# A minibinder against an antirepressor C-terminal domain

This site asks a binder to cover aliphatic and aromatic side chains while accommodating the charged groups and hydroxyls scattered among them. Burying hydrocarbon is generally favorable, but a polar group taken out of water usually needs a new partner. The target is an antirepressor protein C-terminal domain-containing protein from Bacillota, and the binder is a helical miniprotein of 68 residues. All structures here are predicted, and every binding outcome is computed rather than measured.

Target sequence: MDPNGNSTEYIDLDQIEFSMETLRFLRKKLDKFTIEVFRKVLTSNSEHKGLVKTRLENYQSQRKKYDAAFLILEYQGFIEKREDGTMTPYWVTVRGKQLLTILKEEKAKREEI

Starting binder: NDIKIMALRTLRIDARSNPLAKRLYDAIQENGFKKLSKSFKKALIDIFYEGNMKFLGISKKYLYKYFQ

Co-folded model of the target and the binder:
Amino acid sequence: MDPNGNSTEYIDLDQIEFSMETLRFLRKKLDKFTIEVFRKVLTSNSEHKGLVKTRLENYQSQRKKYDAAFLILEYQGFIEKREDGTMTPYWVTVRGKQLLTILKEEKAKREEI
Amino acid sequence: NDIKIMALRTLRIDARSNPLAKRLYDAIQENGFKKLSKSFKKALIDIFYEGNMKFLGISKKYLYKYFQ
Repeated sequence: MDPNGNSTEYIDLDQIEFSMETLRFLRKKLDKFTIEVFRKVLTSNSEHKGLVKTRLENYQSQRKKYDAAFLILEYQGFIEKREDGTMTPYWVTVRGKQLLTILKEEKAKREEI
Repeated sequence: NDIKIMALRTLRIDARSNPLAKRLYDAIQENGFKKLSKSFKKALIDIFYEGNMKFLGISKKYLYKYFQ
């Protein structure tokens, strides 16, 4: 940040990572359903596809839960919509890749019990 | 730091449908957080609270202190 109040450096939000402290705080706020939605985005992205939430099998019957989970993940910075013609598929962000690291650590610890 | 990043992200998301969020986003990216008017700081905190911090359990009072 410019100490004179003029930014000489535009903040590129797409490249910014969260601190581990922030990631652990945010992780605690995510319930099981929201994590499962995040994993669906990860799976789609591993196949080089953005996830279109309206194409999920149970979307219509669980619309309120899915919409809430997608909004939480988006506003927390872990996924983003990318415009693609008439669709707005979701992609995992740099911070979403950080969240994946946290989830992998949790799984590894559970397997040590 | 991370709170400022989260605020900018919230504004960018809301800017697609909220002209005030777009003006705030552009103003902050151009001039930084410290040059925001009192009314723009209030608008920032209202938008950020509703879009993100309310869910996290973080109060507007904390945000006013943080962005003062």

In the starting model, the binder's first helix touches the target's Ile11, Leu13, Ile16 and Phe18 and extends to its Glu74 and Tyr75. The second helix lies by target Tyr10, and a later loop covers target Phe25, Leu26 and Lys29. Each variant is made from the best design so far and compared with it.

## The first helix and target Tyr75

Introducing D14E and G51K into the binder greatly raises its predicted affinity. Glu14, in the first helix, keeps the hydrogen bond that aspartate makes to target Tyr75. In the third helix, Gly51 only grazes that tyrosine, whereas Lys51 rests against it. Binder Ile5 also gains contact with target Phe18. Better coverage of the tyrosine is a plausible explanation, although the two changes are not separated. Both are carried forward.

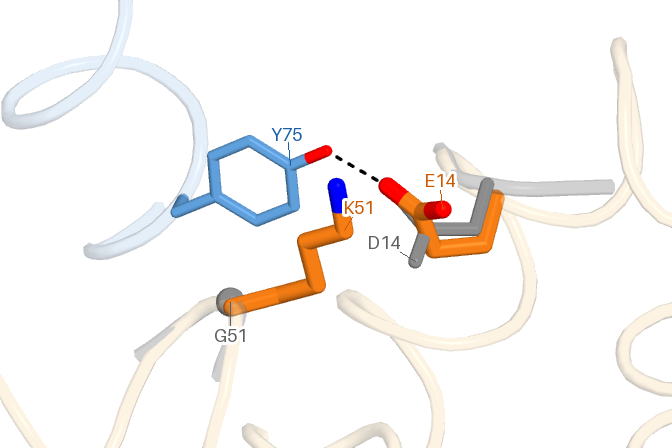
D14E and G51K beside target Tyr75, with old side chains in gray, new ones in orange and the target in blue. Dashes in these pictures mark polar contacts in a single prediction; a bond that most other predictions lack is treated as absent in the text.

From what the model says, I5V likely has little effect on binding. Binder Ile5 touches target Leu13, Ile16 and Phe18, while the shorter valine keeps only Ile16. The extra reach appears dispensable, but removing it brings no advantage, so isoleucine stays.

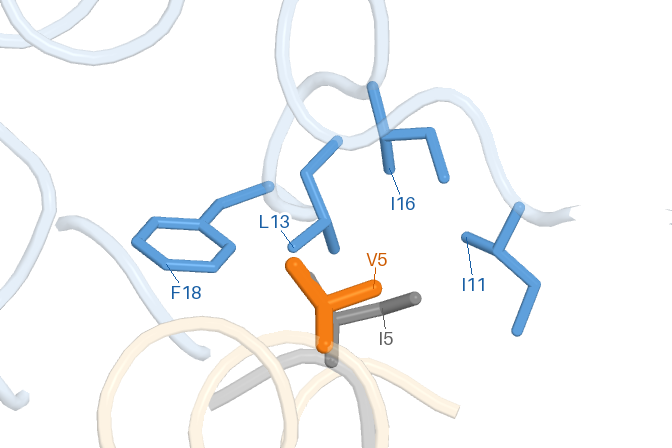
I5V with target Ile11, Leu13, Ile16 and Phe18.

For T10Y with E14Y, predicted binding is much lower. Binder Thr10 lies against target Tyr75, and Glu14, a helical turn away, hydrogen-bonds to it. The variant cannot be placed reliably on the target, so its contacts are unknown. Two added rings may crowd the target tyrosine. Neither is kept.

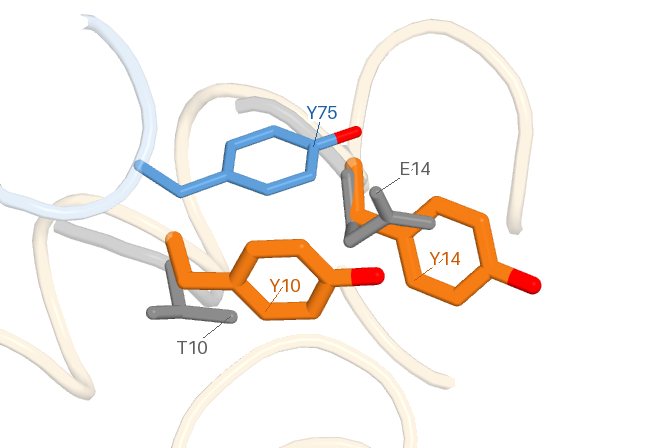
T10Y and E14Y with target Tyr75.

With I13V, modelled binding deteriorates sharply against the best design so far. At this first-helix position, both isoleucine and valine touch target Glu74 and Tyr75. Binder Ile5 loses target Phe18, but that loss is tolerated in I5V, so the contacts do not explain the drop. Isoleucine, which may simply fill the space more snugly, is retained.

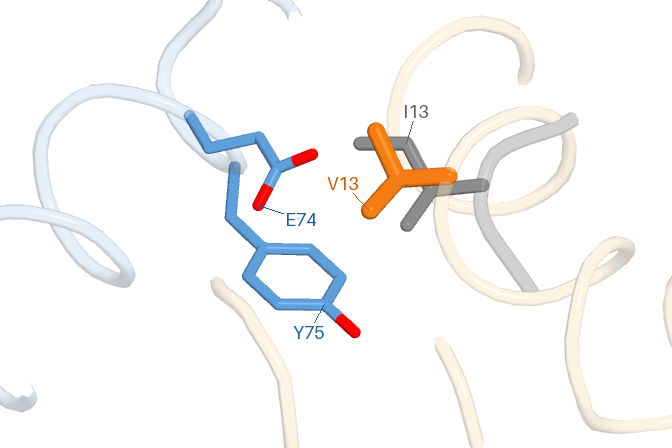
I13V beside target Glu74 and Tyr75.

## The loop over target Phe25

Introducing L56P greatly lowers the binder's predicted affinity. Leu56 reaches from the loop to target Phe25, Leu26, Lys29 and Gln76, and with proline the model finds no trustworthy arrangement of the complex. Proline has less reach and restricts the backbone, either of which could spoil the fit. The change is dropped.

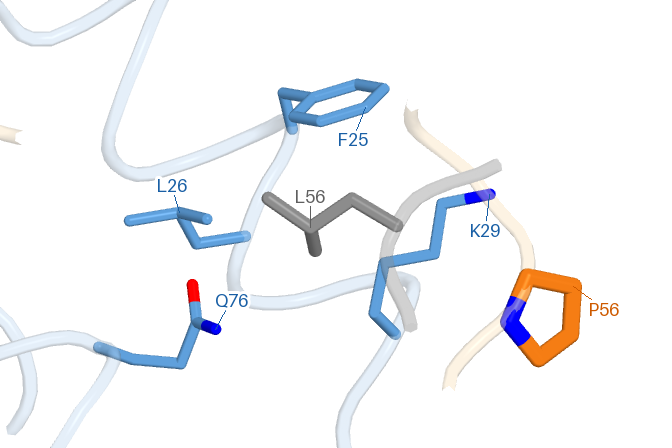
L56P laid onto the earlier design's pose, with target Phe25, Leu26, Lys29 and Gln76.

According to the model, L56I with I58L likely diminishes binding a great deal. Binder Ile56 keeps target Phe25 and Lys29 but loses Leu26 and Gln76, and Leu58 gives up the contact that Ile58 makes with target Phe25. Binder Phe55 also parts from target Lys29. Since the swap preserves composition, the loop seems to depend on where its side chains branch. The original pair stays.

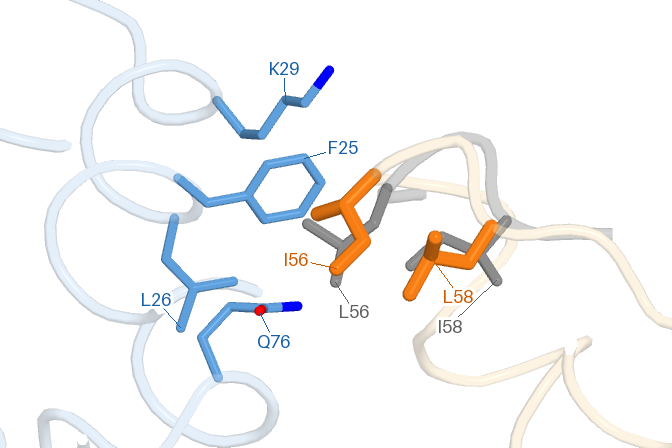
L56I and I58L with target Phe25, Leu26, Lys29 and Gln76.

## Polar contacts near target Asp14 and Tyr75

For R12K with K51A, computed binding is much lower. Arg12, in the binder's first helix, lies against target Leu13 and forms a salt bridge with target Asp14. Lysine keeps the charge but loses the bridge and only brushes the leucine. Binder Ala51 still touches target Tyr75. This points toward the loss of arginine's long, forked side chain, though the smaller residue at 51 may contribute. Both changes are discarded.

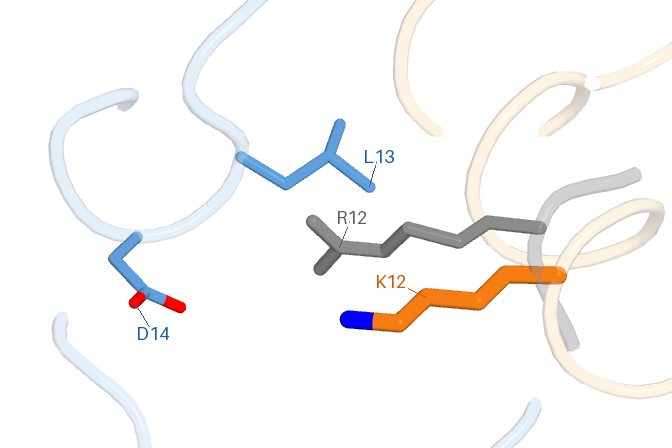
R12K beside target Leu13 and Asp14.

With R16K and N52I, predicted binding improves over the best design so far. Binder Arg16 forms a salt bridge with target Glu74 but also sits near the positive target Lys81, while Lys16 makes no lasting contact. In the loop, Ile52 gives up asparagine's hydrogen bonds to target Gln76 and the Tyr75 backbone, yet stays against Tyr75. Those polar interactions may scarcely repay their costs in repulsion and lost hydration. The changes go forward together, with the credit unresolved.

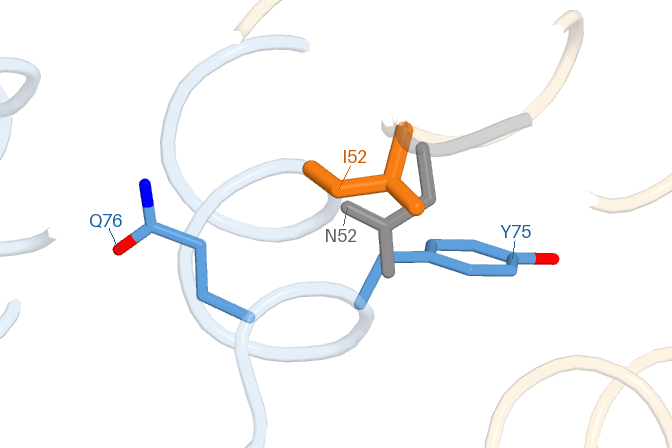
N52I beside target Tyr75 and Gln76.

## The first two helices and the adjoining loop

Introducing M6R and I13T lowers the expected affinity severely. Binder Met6 covers target Phe18, and Ile13 lies against target Glu74 and Tyr75. The variant has no dependable bound structure to inspect. Both changes put polar groups where nonpolar side chains meet the target, and threonine also shortens a position already sensitive to valine. Either could be responsible, and neither is kept.

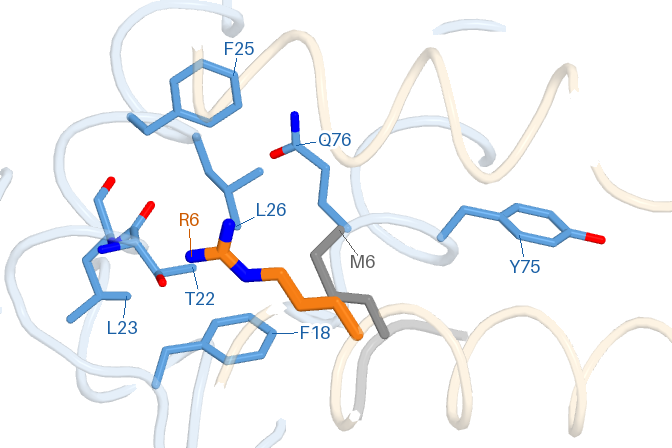
M6R laid onto the earlier design's pose, with target residues including Phe18, Thr22, Leu26 and Tyr75.

The model suggests that L8V with R9T leaves binding about the same. Binder Val8 touches target Ile11 and Leu13, as leucine does. Thr9 only skims the surface, losing arginine's hydrogen bonds to the backbone of target Glu74 and Ile79, but it also removes a positive charge near target Arg95. Binder Arg12 gains a salt bridge with target Glu80. Gains and losses may cancel, and the pair is not adopted.

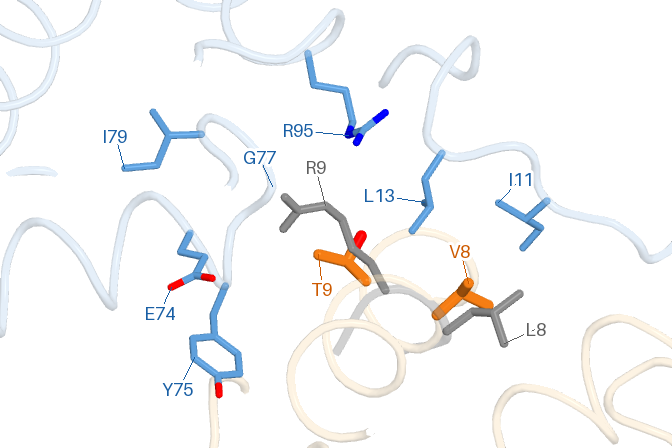
R9T and L8V with target residues including Ile11, Leu13, Glu74, Ile79 and Arg95.

For K34S, predicted binding is steady. Neither lysine nor serine at this binder loop position makes a persistent contact with the target, which fits the indifference. Lys34 remains.

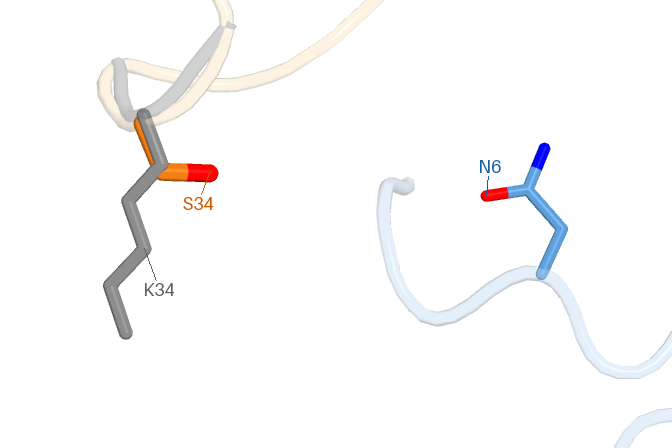
K34S with target Asn6.

With L8V and E30M, modelled binding falls far below the best design so far. Binder Val8 again keeps target Ile11 and Leu13. In the second helix, Glu30 just brushes target Thr8, and methionine finds no stable partner. Elsewhere, binder Tyr25 loses its hydrogen bond to target Tyr10, and Phe55 leaves target Lys29. The earlier tolerance of L8V casts suspicion on E30M, but R9T may have masked a cost there, and the contacts do not settle it. Both changes are dropped.

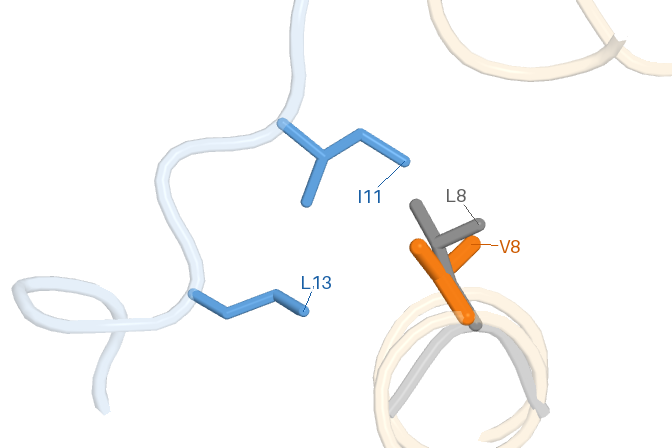
L8V beside target Ile11 and Leu13.

Introducing D2M greatly lowers predicted affinity. At the start of the binder's first helix, Asp2 touches target Phe18 and hydrogen-bonds to target Ser19 and Thr22, including the serine's backbone. Methionine lies against target Thr22, Phe25 and Leu26 but makes none of those bonds, and binder Met6 loses target Phe18. The added nonpolar contact apparently cannot replace a well-placed carboxylate, so Asp2 stays.

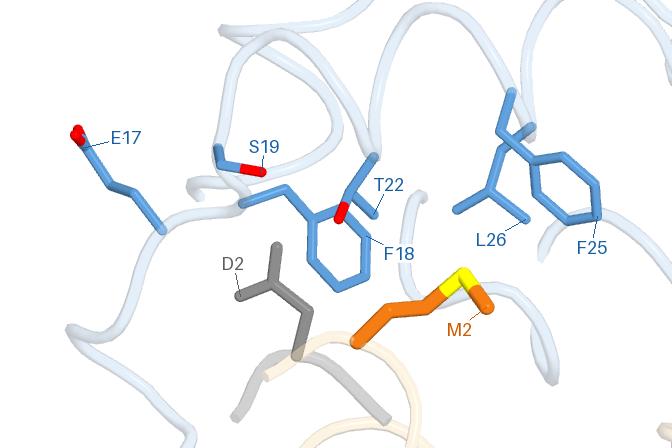
D2M with target Glu17, Phe18, Ser19, Thr22, Phe25 and Leu26.

## Between target Leu13 and Arg95

From what the model says, R9Y with Y25L likely weakens binding greatly. Binder Tyr9 trades arginine's backbone partners for hydrogen bonds to target Arg95 and the Leu13 backbone, and it lies against both residues and target Gly77. In the second helix, Leu25 loses tyrosine's hydrogen bond to target Tyr10, and binder Gln29 no longer nestles against target Ile11. The Tyr10 bond also disappears in the neutral L8V and R9T variant, so its loss alone is a poor explanation. The cause remains open, and neither change is kept.

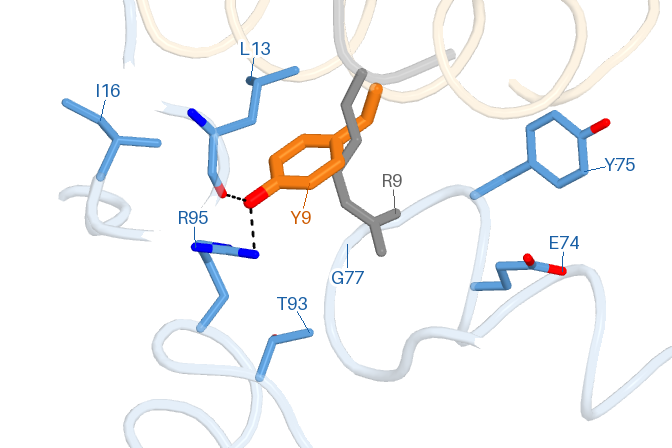
R9Y with target residues including Leu13, Gly77 and Arg95.

For R9I, predicted binding is higher. Binder Ile9 gives up the hydrogen bonds to the backbone of target Glu74 and Ile79 and settles against target Leu13, Gly77 and Arg95. Binder Met6 gains target Leu26, and Arg12 gains a salt bridge with target Glu80, although it now approaches target Arg95. Isoleucine plausibly relieves repulsion at position 9 while filling space that threonine leaves open. Tyrosine also removes the charge, but it is bulkier and was tested only alongside Y25L. R9I is carried forward.

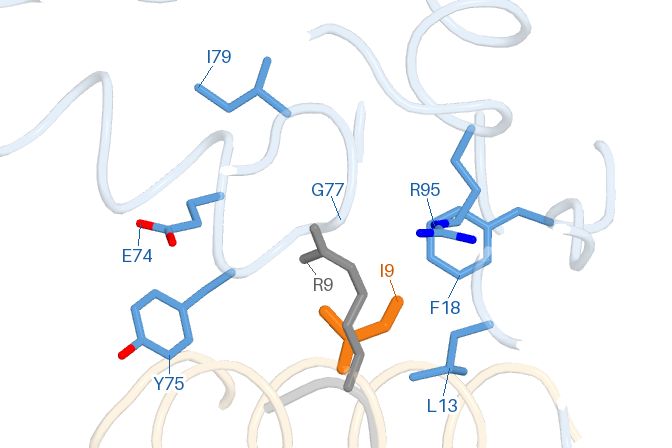
R9I with target residues including Leu13, Glu74, Gly77, Ile79 and Arg95.

With L8M, computed binding holds steady against the best design so far. Binder Met8 touches target Ile11 and Leu13, just as leucine and valine do, suggesting some latitude in nonpolar shape here. Leu8 is retained.

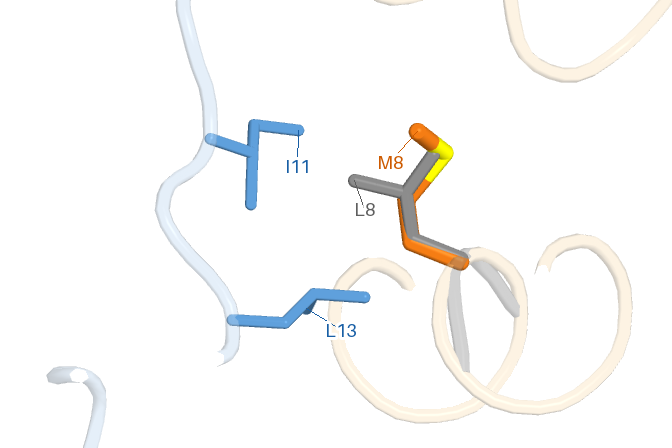
L8M beside target Ile11 and Leu13.

## The target helices bearing Thr22 and Ile72

Introducing D2K and I13K sharply lowers predicted affinity. Binder Lys2 touches target Thr22 and Phe25 but loses aspartate's hydrogen bonds. Lys13 still lies against target Glu74 and Tyr75 and adds a salt bridge to the glutamate, at the price of approaching target Lys81. Both binder positions have proved sensitive to single changes, so both may contribute. The variant is set aside.

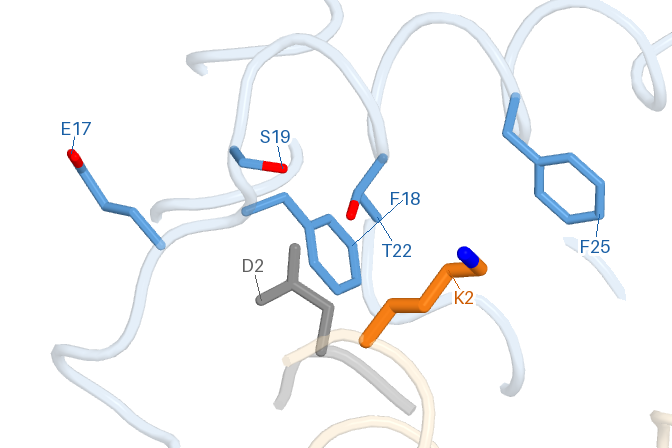
D2K with target Glu17, Phe18, Ser19, Thr22 and Phe25.

The model indicates that F55I likely has little effect on binding. In the binder's loop, Phe55 rests on target Lys29 and Ile72, whereas isoleucine only grazes Ile72. These contacts seem to matter less than those of neighboring Leu56. With nothing gained, Phe55 stays.

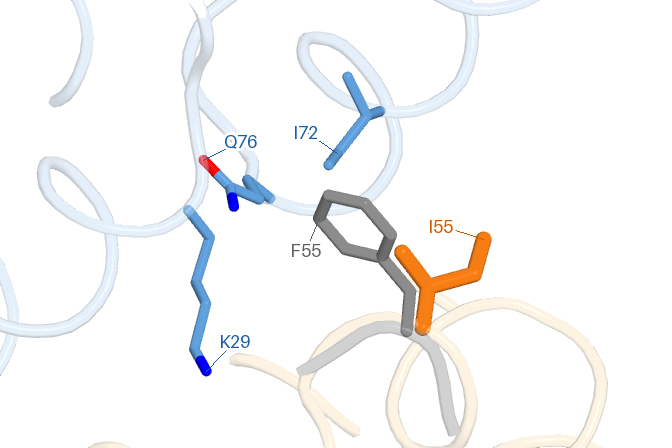
F55I with target Lys29, Ile72 and Gln76.

## The whole interface

The best design overall carries R9I, D14E, R16K, G51K and N52I. Its predicted binding is far better than that of the starting binder, and its interface is modelled with confidence.

Final binder: NDIKIMALITLRIEAKSNPLAKRLYDAIQENGFKKLSKSFKKALIDIFYEKIMKFLGISKKYLYKYFQ

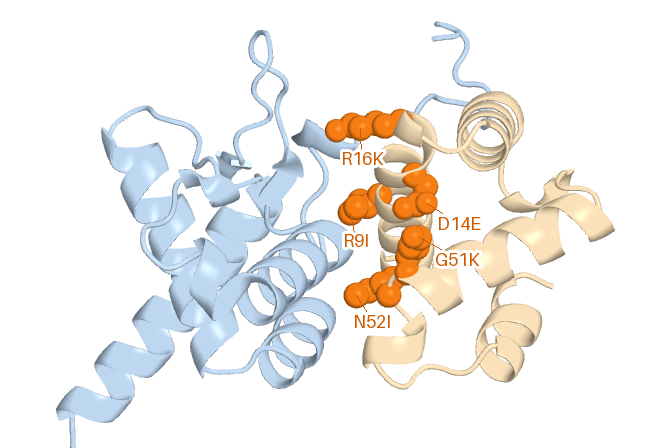
The final complex, with the target in pale blue, the binder in pale orange and side chains that differ from the start as orange spheres.

The predictions favor a closely fitted nonpolar face with a few specific polar partners. Single changes give the clearest support to binder Asp2 for hydrogen bonding with target Ser19 and Thr22, Ile9 for an uncharged fit between target Leu13 and Arg95, and Ile13 against target Glu74 and Tyr75. In the binder's loop, Leu56 with Ile58 is the preferred arrangement over target Phe25.

Paired changes give less direct support to binder Met6 on target Phe18, Arg12 reaching target Asp14 and Glu80, and Thr10, Glu14, Lys51 and Ile52 around target Tyr75, with lysine at binder position 16. Binder positions 5, 8 and 55 each tolerate another nonpolar side chain, and position 34 accepts serine.

The predictions argue against replacing the binder's carboxylate at 2, shortening the side chain at 13, placing large rings at both 10 and 14, and introducing proline or swapping the branching in the loop. They also suggest caution with positive charges near target Lys81 and Arg95, where an added hydrogen bond or salt bridge need not mean better predicted binding.